Designing a nanobody against an Acinetobacter Initiator Rep protein

The target was an Initiator Rep protein domain-containing protein from Acinetobacter.

Target sequence: MHSFSVKELDQLIENDLKEKKKSSKLLIGYKLFNDLMNDPKFYAEVTDSALSATKRKYKNLKIKITTDKYQLHFE

Starting nanobody, numbered sequentially along the chain: QVQLQESGGGLEQPGGSLRLSCATSGVLSSINFVGWYRQAPGKQRELVATFGTGDTTNYADFVEGRFTISRDNAKNTVYLQMNGLRPEDTAVYYCHALKIVLEEGDFDLYWGQGTQVTVSS

Backbone model:
Amino acid sequence: MHSFSVKELDQLIENDLKEKKKSSKLLIGYKLFNDLMNDPKFYAEVTDSALSATKRKYKNLKIKITTDKYQLHFE
Amino acid sequence: QVQLQESGGGLEQPGGSLRLSCATSGVLSSINFVGWYRQAPGKQRELVATFGTGDTTNYADFVEGRFTISRDNAKNTVYLQMNGLRPEDTAVYYCHALKIVLEEGDFDLYWGQGTQVTVSS
């Protein structure tokens, strides 16, 4: 079964930038966040950004973990 | 608050082995991700290994199959078995834990104080 990948997320982020939506946040459902965190590049970027209490980011988007299991939404 | 304490570091010869331990003060089964970072003098911290949901493990490329991360939830302890040690593995090794805090839409990240691993040349 194919699960949603970090490569697919990166493509969605790139598309958001090309459309000039100027999103600043990425809402990620908690189960999706767990899945993404099993990718070592995603894990490392997120945990490196958390060295500052105000920087929980992936590719310059502030992460918010939501209770809707598999939500993925740009704001 | 979760507190982490590393132990098991030391001096070893090339090709030797060490087992690092990380004791947690909280319930390890309630922690979403645990792992090890290392930092050599003059270098940035780098991820070594992670243990996450579904018992998924990941390792940095430089590990090359030599290290194994594991956890024992009954003992609230995370381990890093290090085999085939090389001089370039010399660093301070840090245990870390990540706990999702759904009510805040965020996560907490905890770090230990580090344990020194030195591999003689």
């Amino acid at each position: 079964m194919h699960s949603f990948s970090v490569k697919e997320l990166d493509q969605l982020i790139e598309n958001d930038l090309k459309e000039k939506k100027k999103s600043s946040k990425l809402l990620i459902g908690y189960k999706l966040f767990n899945d993404l965190m099993n990718d070592p590049k995603f894990y490392a970027e997120v945990t490196d950004s958390a060295l500052s209490a105000t920087k929980r980011k992936y590719k310059n988007l502030k992460i918010k973990i939501t209770t809707d299991k598999y939500q993925l939404h740009f704001e | 608050q979760v507190q982490l304490q590393e132990s098991g570091g030391g001096l070893e010869q090339p090709g030797g082995s060490l087992r690092l331990s990380c004791a947690t003060s909280g319930v390890l089964s309630s922690i979403n991700f645990v792992g090890w970072y290392r930092q050599a003098p003059g270098k940035q911290r780098e991820l070594v290994a992670t243990f996450g949901t579904g018992d998924t493990t990941n390792y940095a490329d430089f590990v090359e199959g030599r290290f194994t991360i594991s956890r024992d939830n009954a003992k609230n302890t995370v381990y890093l078995q290090m085999n085939g040690l090389r001089p370039e593995d010399t660093a301070v090794y840090y245990c870390h834990a990540l706990k999702i805090v759904l009510e805040e839409g965020d996560f907490d990240l905890y770090w230990g104080q580090g344990t020194q691993v030195t591999v003689s040349s």

All structures and outcomes here were computed, so each verdict reflects a prediction and not an assay.

The first step changed the binder's Thr56 to Arg, in CDR2, and was predicted to be tolerated. Both side chains lay against target Asn38, and the longer, charged arginine found no new partner. The starting design was kept.

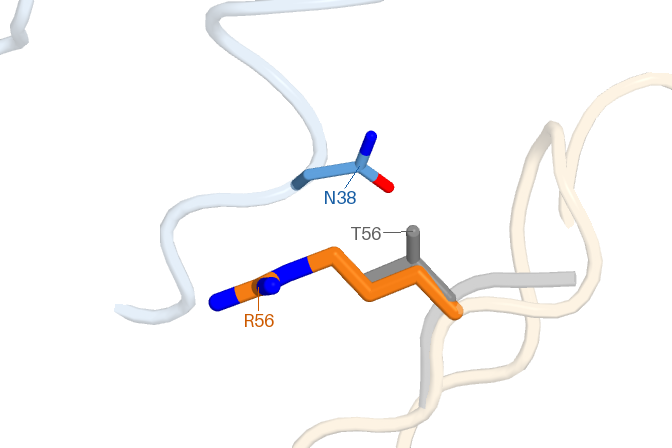
Thr56 to Arg beside target Asn38, with the old side chain gray, the new one orange and target residues blue. Each close-up shows one of several predicted models, with close polar atoms joined by dashes; some don't hold up in repeat predictions, and the text doesn't count them.

The next step combined Phe33 to Glu in CDR1, Asn58 to Arg in CDR2 and Asp106 to Asn in CDR3. It ranked far lower, and the complex could not be modelled reliably. Binder Phe33 had covered target Asn34, Met37 and Tyr43, Asn58 had hydrogen-bonded to the backbone of target Asn38, and Asp106 had formed a salt bridge with target Arg56. A charge against methionine and tyrosine may have been costly, but the substitutions could not be judged separately.

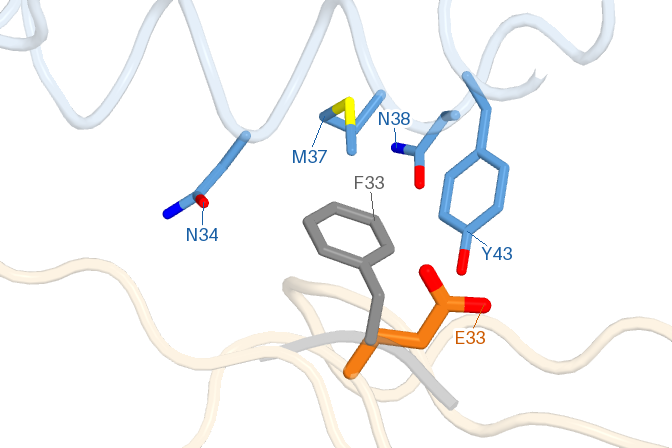
Phe33 to Glu, with target Asn34, Met37, Asn38 and Tyr43.

Leu109 to Gln, in CDR3, left predicted affinity about level. The glutamine kept the leucine's contact with target Thr47 and added a hydrogen bond to its backbone. In the framework, however, binder Tyr37 lost its bond to target Asp48, and Trp111 parted from target Leu51. Gains and losses may have cancelled, and the substitution was not kept.

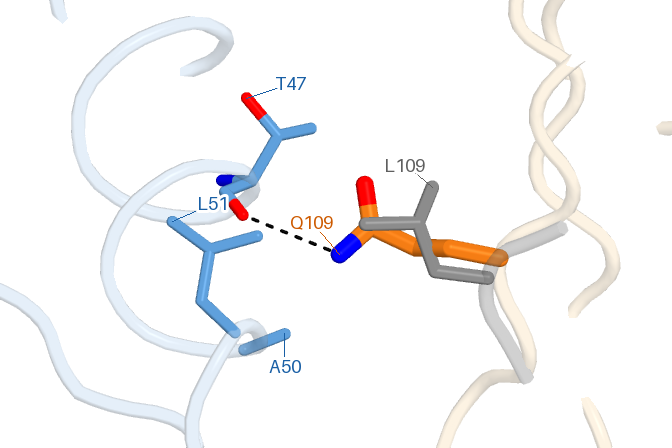
Leu109 to Gln, with target Thr47, Ala50 and Leu51.

Thr53 to Tyr, in CDR2, also scored alongside the starting design and was set aside. Both residues rested on target Asn34, and the hydrogen bond to target Asn38 now came from the binder's backbone. There was apparently room for a ring, but little to gain from it.

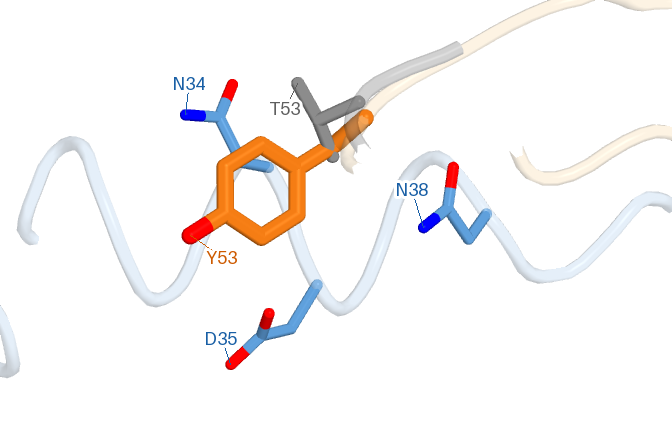
Thr53 to Tyr, with target Asn34, Asp35 and Asn38.

Gly52 to Arg and Asn58 to Tyr in CDR2, with Leu98 to Val in CDR3, were predicted to be tolerated, without displacing the starting design. Arg52 bonded to the backbone of target Asn38, which the glycine had only grazed, while Tyr58 gave up its predecessor's bond to that backbone and stayed against target Pro40. One bond may have replaced the other. The smaller Val98 still reached target Met37.

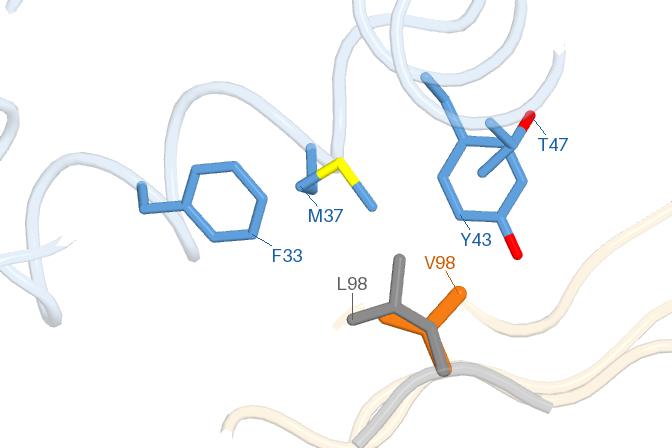
Leu98 to Val, with target Phe33, Met37, Tyr43 and Thr47.

With Leu102 to Pro, in CDR3, predicted affinity rose. The leucine had leaned on target Tyr30, and the proline touched both Tyr30 and Thr67. Elsewhere, binder Phe33 reached target Asn38, while Thr53 gained a hydrogen bond to target Asn34 and Ile100 settled against that same residue. Proline restricts the backbone, so it may have steadied a loop shape that seated the binder well. This became the best design so far.

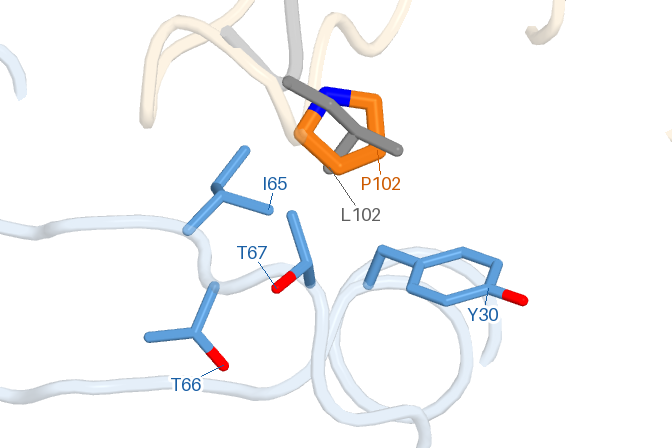
Leu102 to Pro, with target Tyr30, Ile65, Thr66 and Thr67.

Ile100 to Pro, Gly105 to Ala and Leu109 to His, all in CDR3, scored far below that design and yielded no trustworthy binding arrangement. Ile100 had sat against target Phe33, Asn34 and Ile65, Gly105 had paired backbone to backbone with Ile65 in a target strand, and Leu109 had touched target Thr47. A proline at position 100 might have distorted the loop or covered the hydrophobic surface poorly, though the other changes could have contributed.

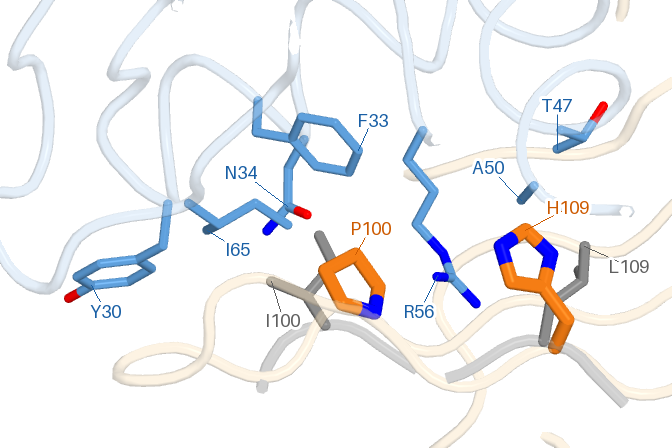
Ile100 to Pro and Leu109 to His, with target Phe33, Asn34, Thr47 and Ile65.

Phe33 to Tyr, made alone, was predicted to be severely damaging. The tyrosine still lay against target Asn34, Met37 and Tyr43, and it added hydrogen bonds to Asn34 and Asn38, so the contacts did not explain the drop. The extra hydroxyl may have crowded the helix or been costly to strip of water. Additional hydrogen bonds were no guarantee of a better design.

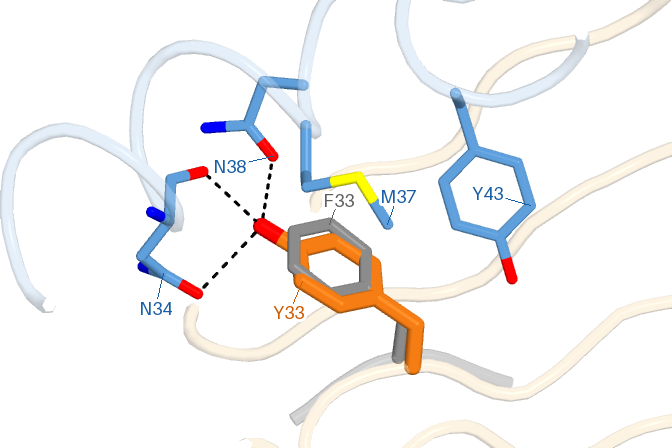
Phe33 to Tyr, with target Asn34, Met37, Asn38 and Tyr43.

Thr50 to Arg and Thr56 to Ser in CDR2, together with Leu109 to Ile, ranked lower. Arg50 kept the contact with target Tyr43 and bonded to the backbone of target Met37 and Asn38, and Ile109 added target Ala50 to its contact with Thr47. Against that, Ser56 scarcely reached Asn38, binder Phe33 drew away from it, and binder Leu47 left target Ala44. Fitting in the bulky arginine may have shifted its neighbours.

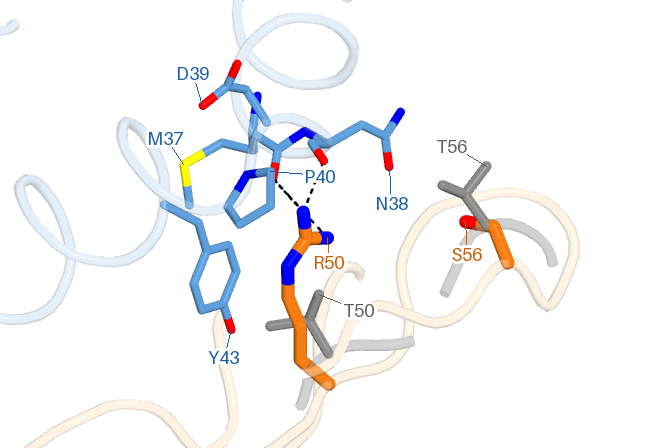
Thr50 to Arg and Thr56 to Ser, with target Met37, Asn38, Pro40 and Tyr43.

When Phe33 to Thr, Pro102 to Phe and Phe107 to Gln were made together, predicted affinity fell sharply. Phe102 spread across target Tyr30, Ile65, Thr66 and Thr67, but Thr33 retained only target Met37 and Tyr43. In CDR3, Phe107 had nestled among target Phe33, Val46, Ala50, Arg56 and Ile65, whereas the polar glutamine made no lasting contact. Vacating that largely hydrophobic site was a plausible contributor.

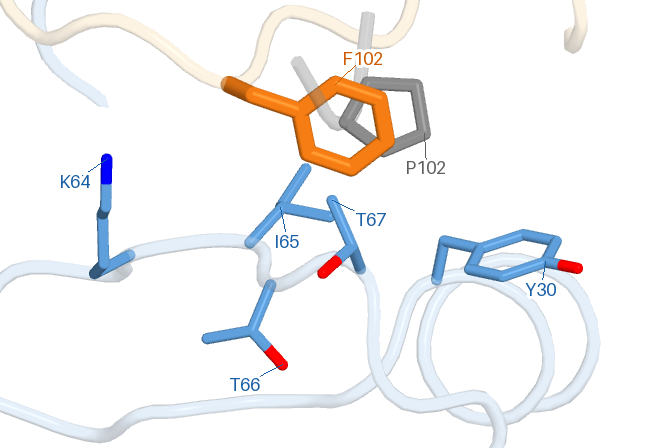
Pro102 to Phe, with target Tyr30, Lys64, Ile65, Thr66 and Thr67.

Ile100 to Phe, Phe107 to Leu and Leu109 to Gln scored below the best design so far. Despite its size, Phe100 touched only target Ile65, losing target Phe33 and Asn34. Leu107 fell short of target Val46 and Ala50, Gln109 turned from target Thr47 to Arg56, and binder Tyr37 lost its bonds to target Thr47 and Asp48. Gln109 had been tolerated earlier, which cast suspicion on the other two substitutions and suggested that shape mattered as well as hydrophobicity.

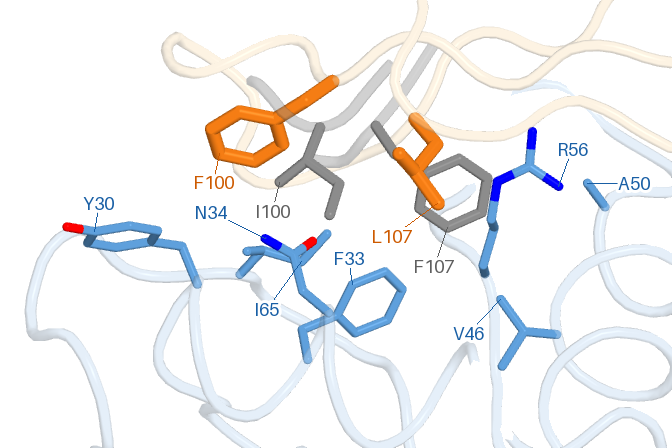
Phe107 to Leu and Ile100 to Phe, with target Phe33, Val46, Ala50 and Ile65.

Phe33 to Asn, Pro102 to Leu and Gly105 to Glu ranked about even with the best design so far, which stayed in place. Asn33 held only target Met37 and Tyr43, but neighbouring binder Asn32 gained a hydrogen bond to target Asn34, perhaps compensating. Leu102 touched target Tyr30 and Thr67 as the proline had. Glu105 preserved the pairing with target Ile65, a backbone bond that evidently did not require glycine.

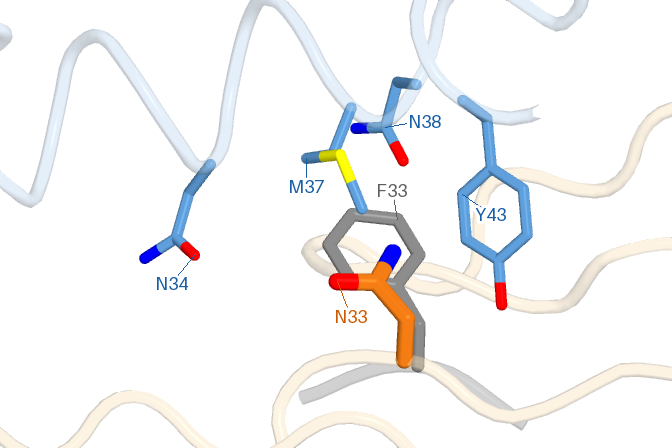
Phe33 to Asn, with target Asn34, Met37, Asn38 and Tyr43.

Asn32 to Asp in CDR1, with Asp106 to Gly and Phe107 to Ile, was predicted to be advantageous, and all three were carried forward. The contacts offered no clear reason. Position 32 only brushed target Asn34 before and after, Gly106 gave up the salt bridge to target Arg56, and Ile107 touched just target Phe33 and Arg56. Glycine's flexibility may have let the loop settle more comfortably around a compact hydrophobic side chain, but no substitution was isolated.

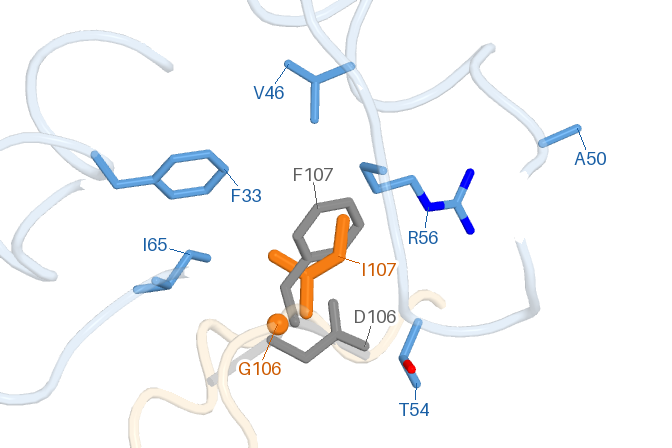
Phe107 to Ile and Asp106 to Gly, with target Phe33, Val46, Thr54 and Arg56.

Leu28 to Ile in CDR1, Thr56 to Arg and Glu104 to Ser in CDR3 ranked higher again, giving a new best design so far. Positions 28 and 104 had no persistent target contact in either form, and binder Arg56 lay against target Asn38 as the threonine had. The arginine alone had made no difference in the starting design, so the gain may have come from loop shape, overall charge or the changed background.

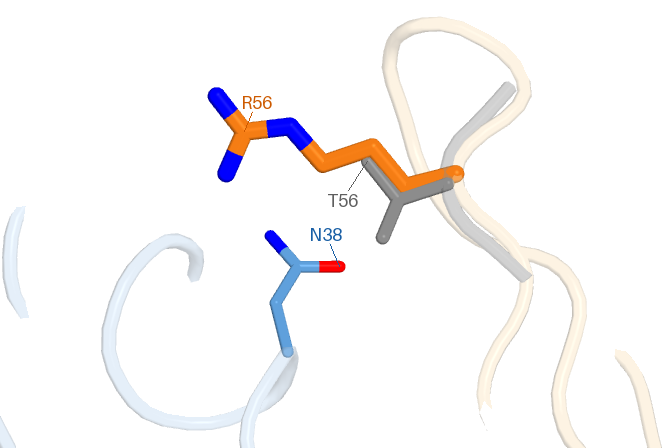
Thr56 to Arg, with target Asn38.

Arg56 to Lys, Asn58 to Lys and Ile107 to Arg were predicted to be very damaging, leaving the binder's placement uncertain. Binder Arg56 and Asn58 had both engaged target Asn38. Ile107 had lain against target Phe33 and Arg56, with its backbone by now bonded to that of target Thr54. An arginine there would bring positive charge into a hydrophobic site beside the target's own arginine, a likely but unproven source of the loss.

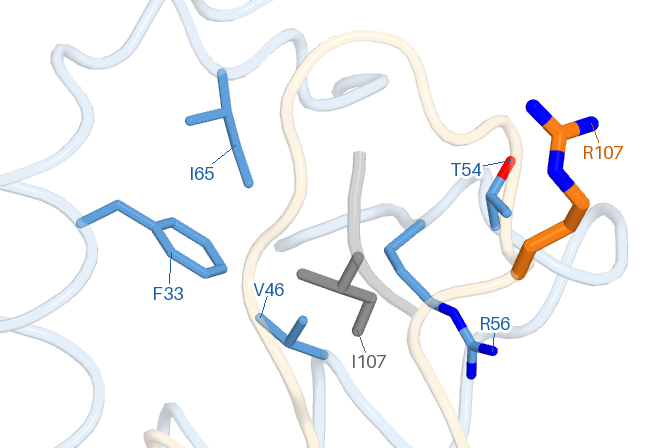
Ile107 to Arg laid onto the earlier design's pose, with target Phe33, Val46, Thr54 and Arg56.

Phe33 to Glu, Ile100 to Asp and Ile107 to Leu ranked far lower, with no dependable model of the complex. Binder Phe33 and Ile100 had covered a surface including target Phe33, Met37, Tyr43 and Ile65. Burying carboxylates there without positive partners would probably be expensive, and this seemed a likelier cause than the conservative substitution at position 107.

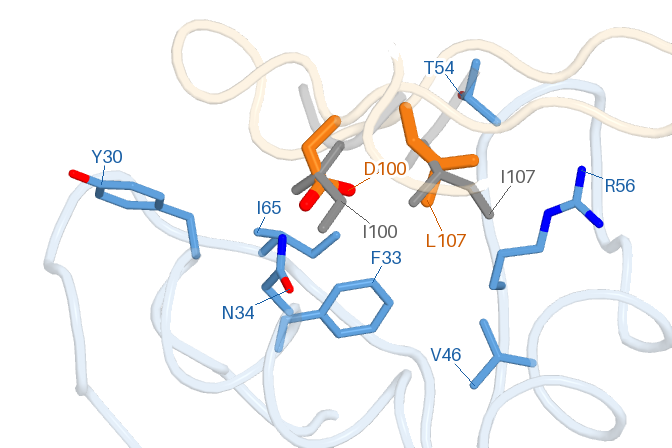
Ile107 to Leu and Ile100 to Asp laid onto the earlier design's pose, with target Phe33, Asn34, Arg56 and Ile65.

Phe33 to Asn, Pro102 to Leu and Ile107 to Phe scored well below the best design so far. Asn33 kept only target Tyr43, Leu102 merely skimmed target Tyr30 and Thr67, and Phe107 regained target Val46 but lacked the backbone bond to target Thr54. Asn33 and Leu102 had been tolerated together earlier, with Phe107 present, so their effect appeared to depend on the surrounding loop residues.

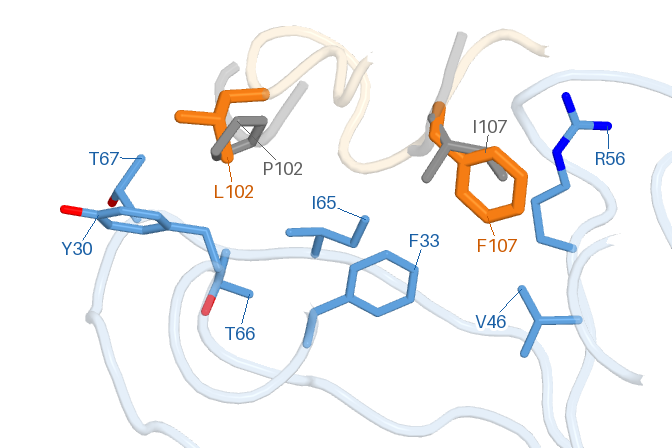
Ile107 to Phe and Pro102 to Leu, with target Tyr30, Phe33, Val46, Arg56 and Thr67.

With Phe33 to Leu, Thr50 to Asp and Ile100 to Phe, predicted affinity fell steeply, and no convincing complex emerged. Binder Phe33 and Thr50 had both rested on target Tyr43, and the substitutions took a ring away from it and set a charge beside it. Phe100 had already covered less of the target than isoleucine in an earlier step. Any of these could have contributed.

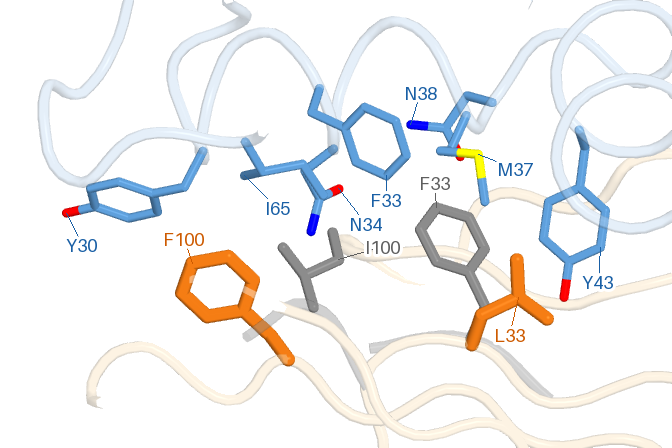
Ile100 to Phe and Phe33 to Leu laid onto the earlier design's pose, with target Phe33, Met37, Tyr43 and Ile65.

The best design overall carried Leu28 to Ile, Asn32 to Asp, Thr56 to Arg, Leu102 to Pro, Glu104 to Ser, Asp106 to Gly and Phe107 to Ile. It ranked far higher than the start, and its interface was predicted with confidence.

Final sequence: QVQLQESGGGLEQPGGSLRLSCATSGVISSIDFVGWYRQAPGKQRELVATFGTGDRTNYADFVEGRFTISRDNAKNTVYLQMNGLRPEDTAVYYCHALKIVPESGGIDLYWGQGTQVTVSS

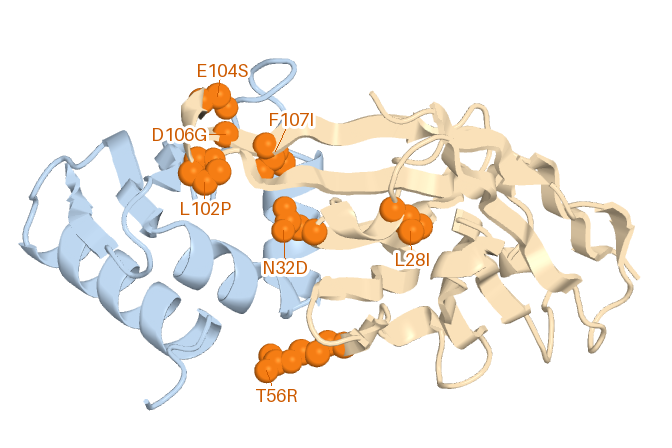
The whole final complex, with the target pale blue, the binder pale orange and side chains that differ from the start as orange spheres.

The predictions favored a binder that covered the target's helical face, especially Phe33, Met37 and Tyr43, and the adjoining strand at Ile65 with well-fitted nonpolar side chains. Binder Phe33, Leu98, Ile100 and Ile107 supplied these, helped by Leu47 and the small Thr50 against target Tyr43. Phenylalanine was the most dependable choice at position 33, although asparagine was tolerated in one background. Proline was favored at position 102, against target Tyr30, and isoleucine at 107 did best alongside Gly106.

Around this core, the favored design had hydrogen bonds from binder Tyr37, Thr53, Asn58 and His96 to target Thr47, Asn34, Asn38 and Tyr43, respectively, and backbone pairing from positions 105 and 107 to target Ile65 and Thr54. Positions 53, 56 and 109 accepted quite different side chains, and the salt bridge to target Arg56 was dispensable.

The clearest thing to avoid was tyrosine at binder position 33. The predictions also disfavored designs with charge at 33, 50, 100 or 107, glutamine or leucine at 107, or proline or phenylalanine at 100, although these were only ever tried alongside other substitutions.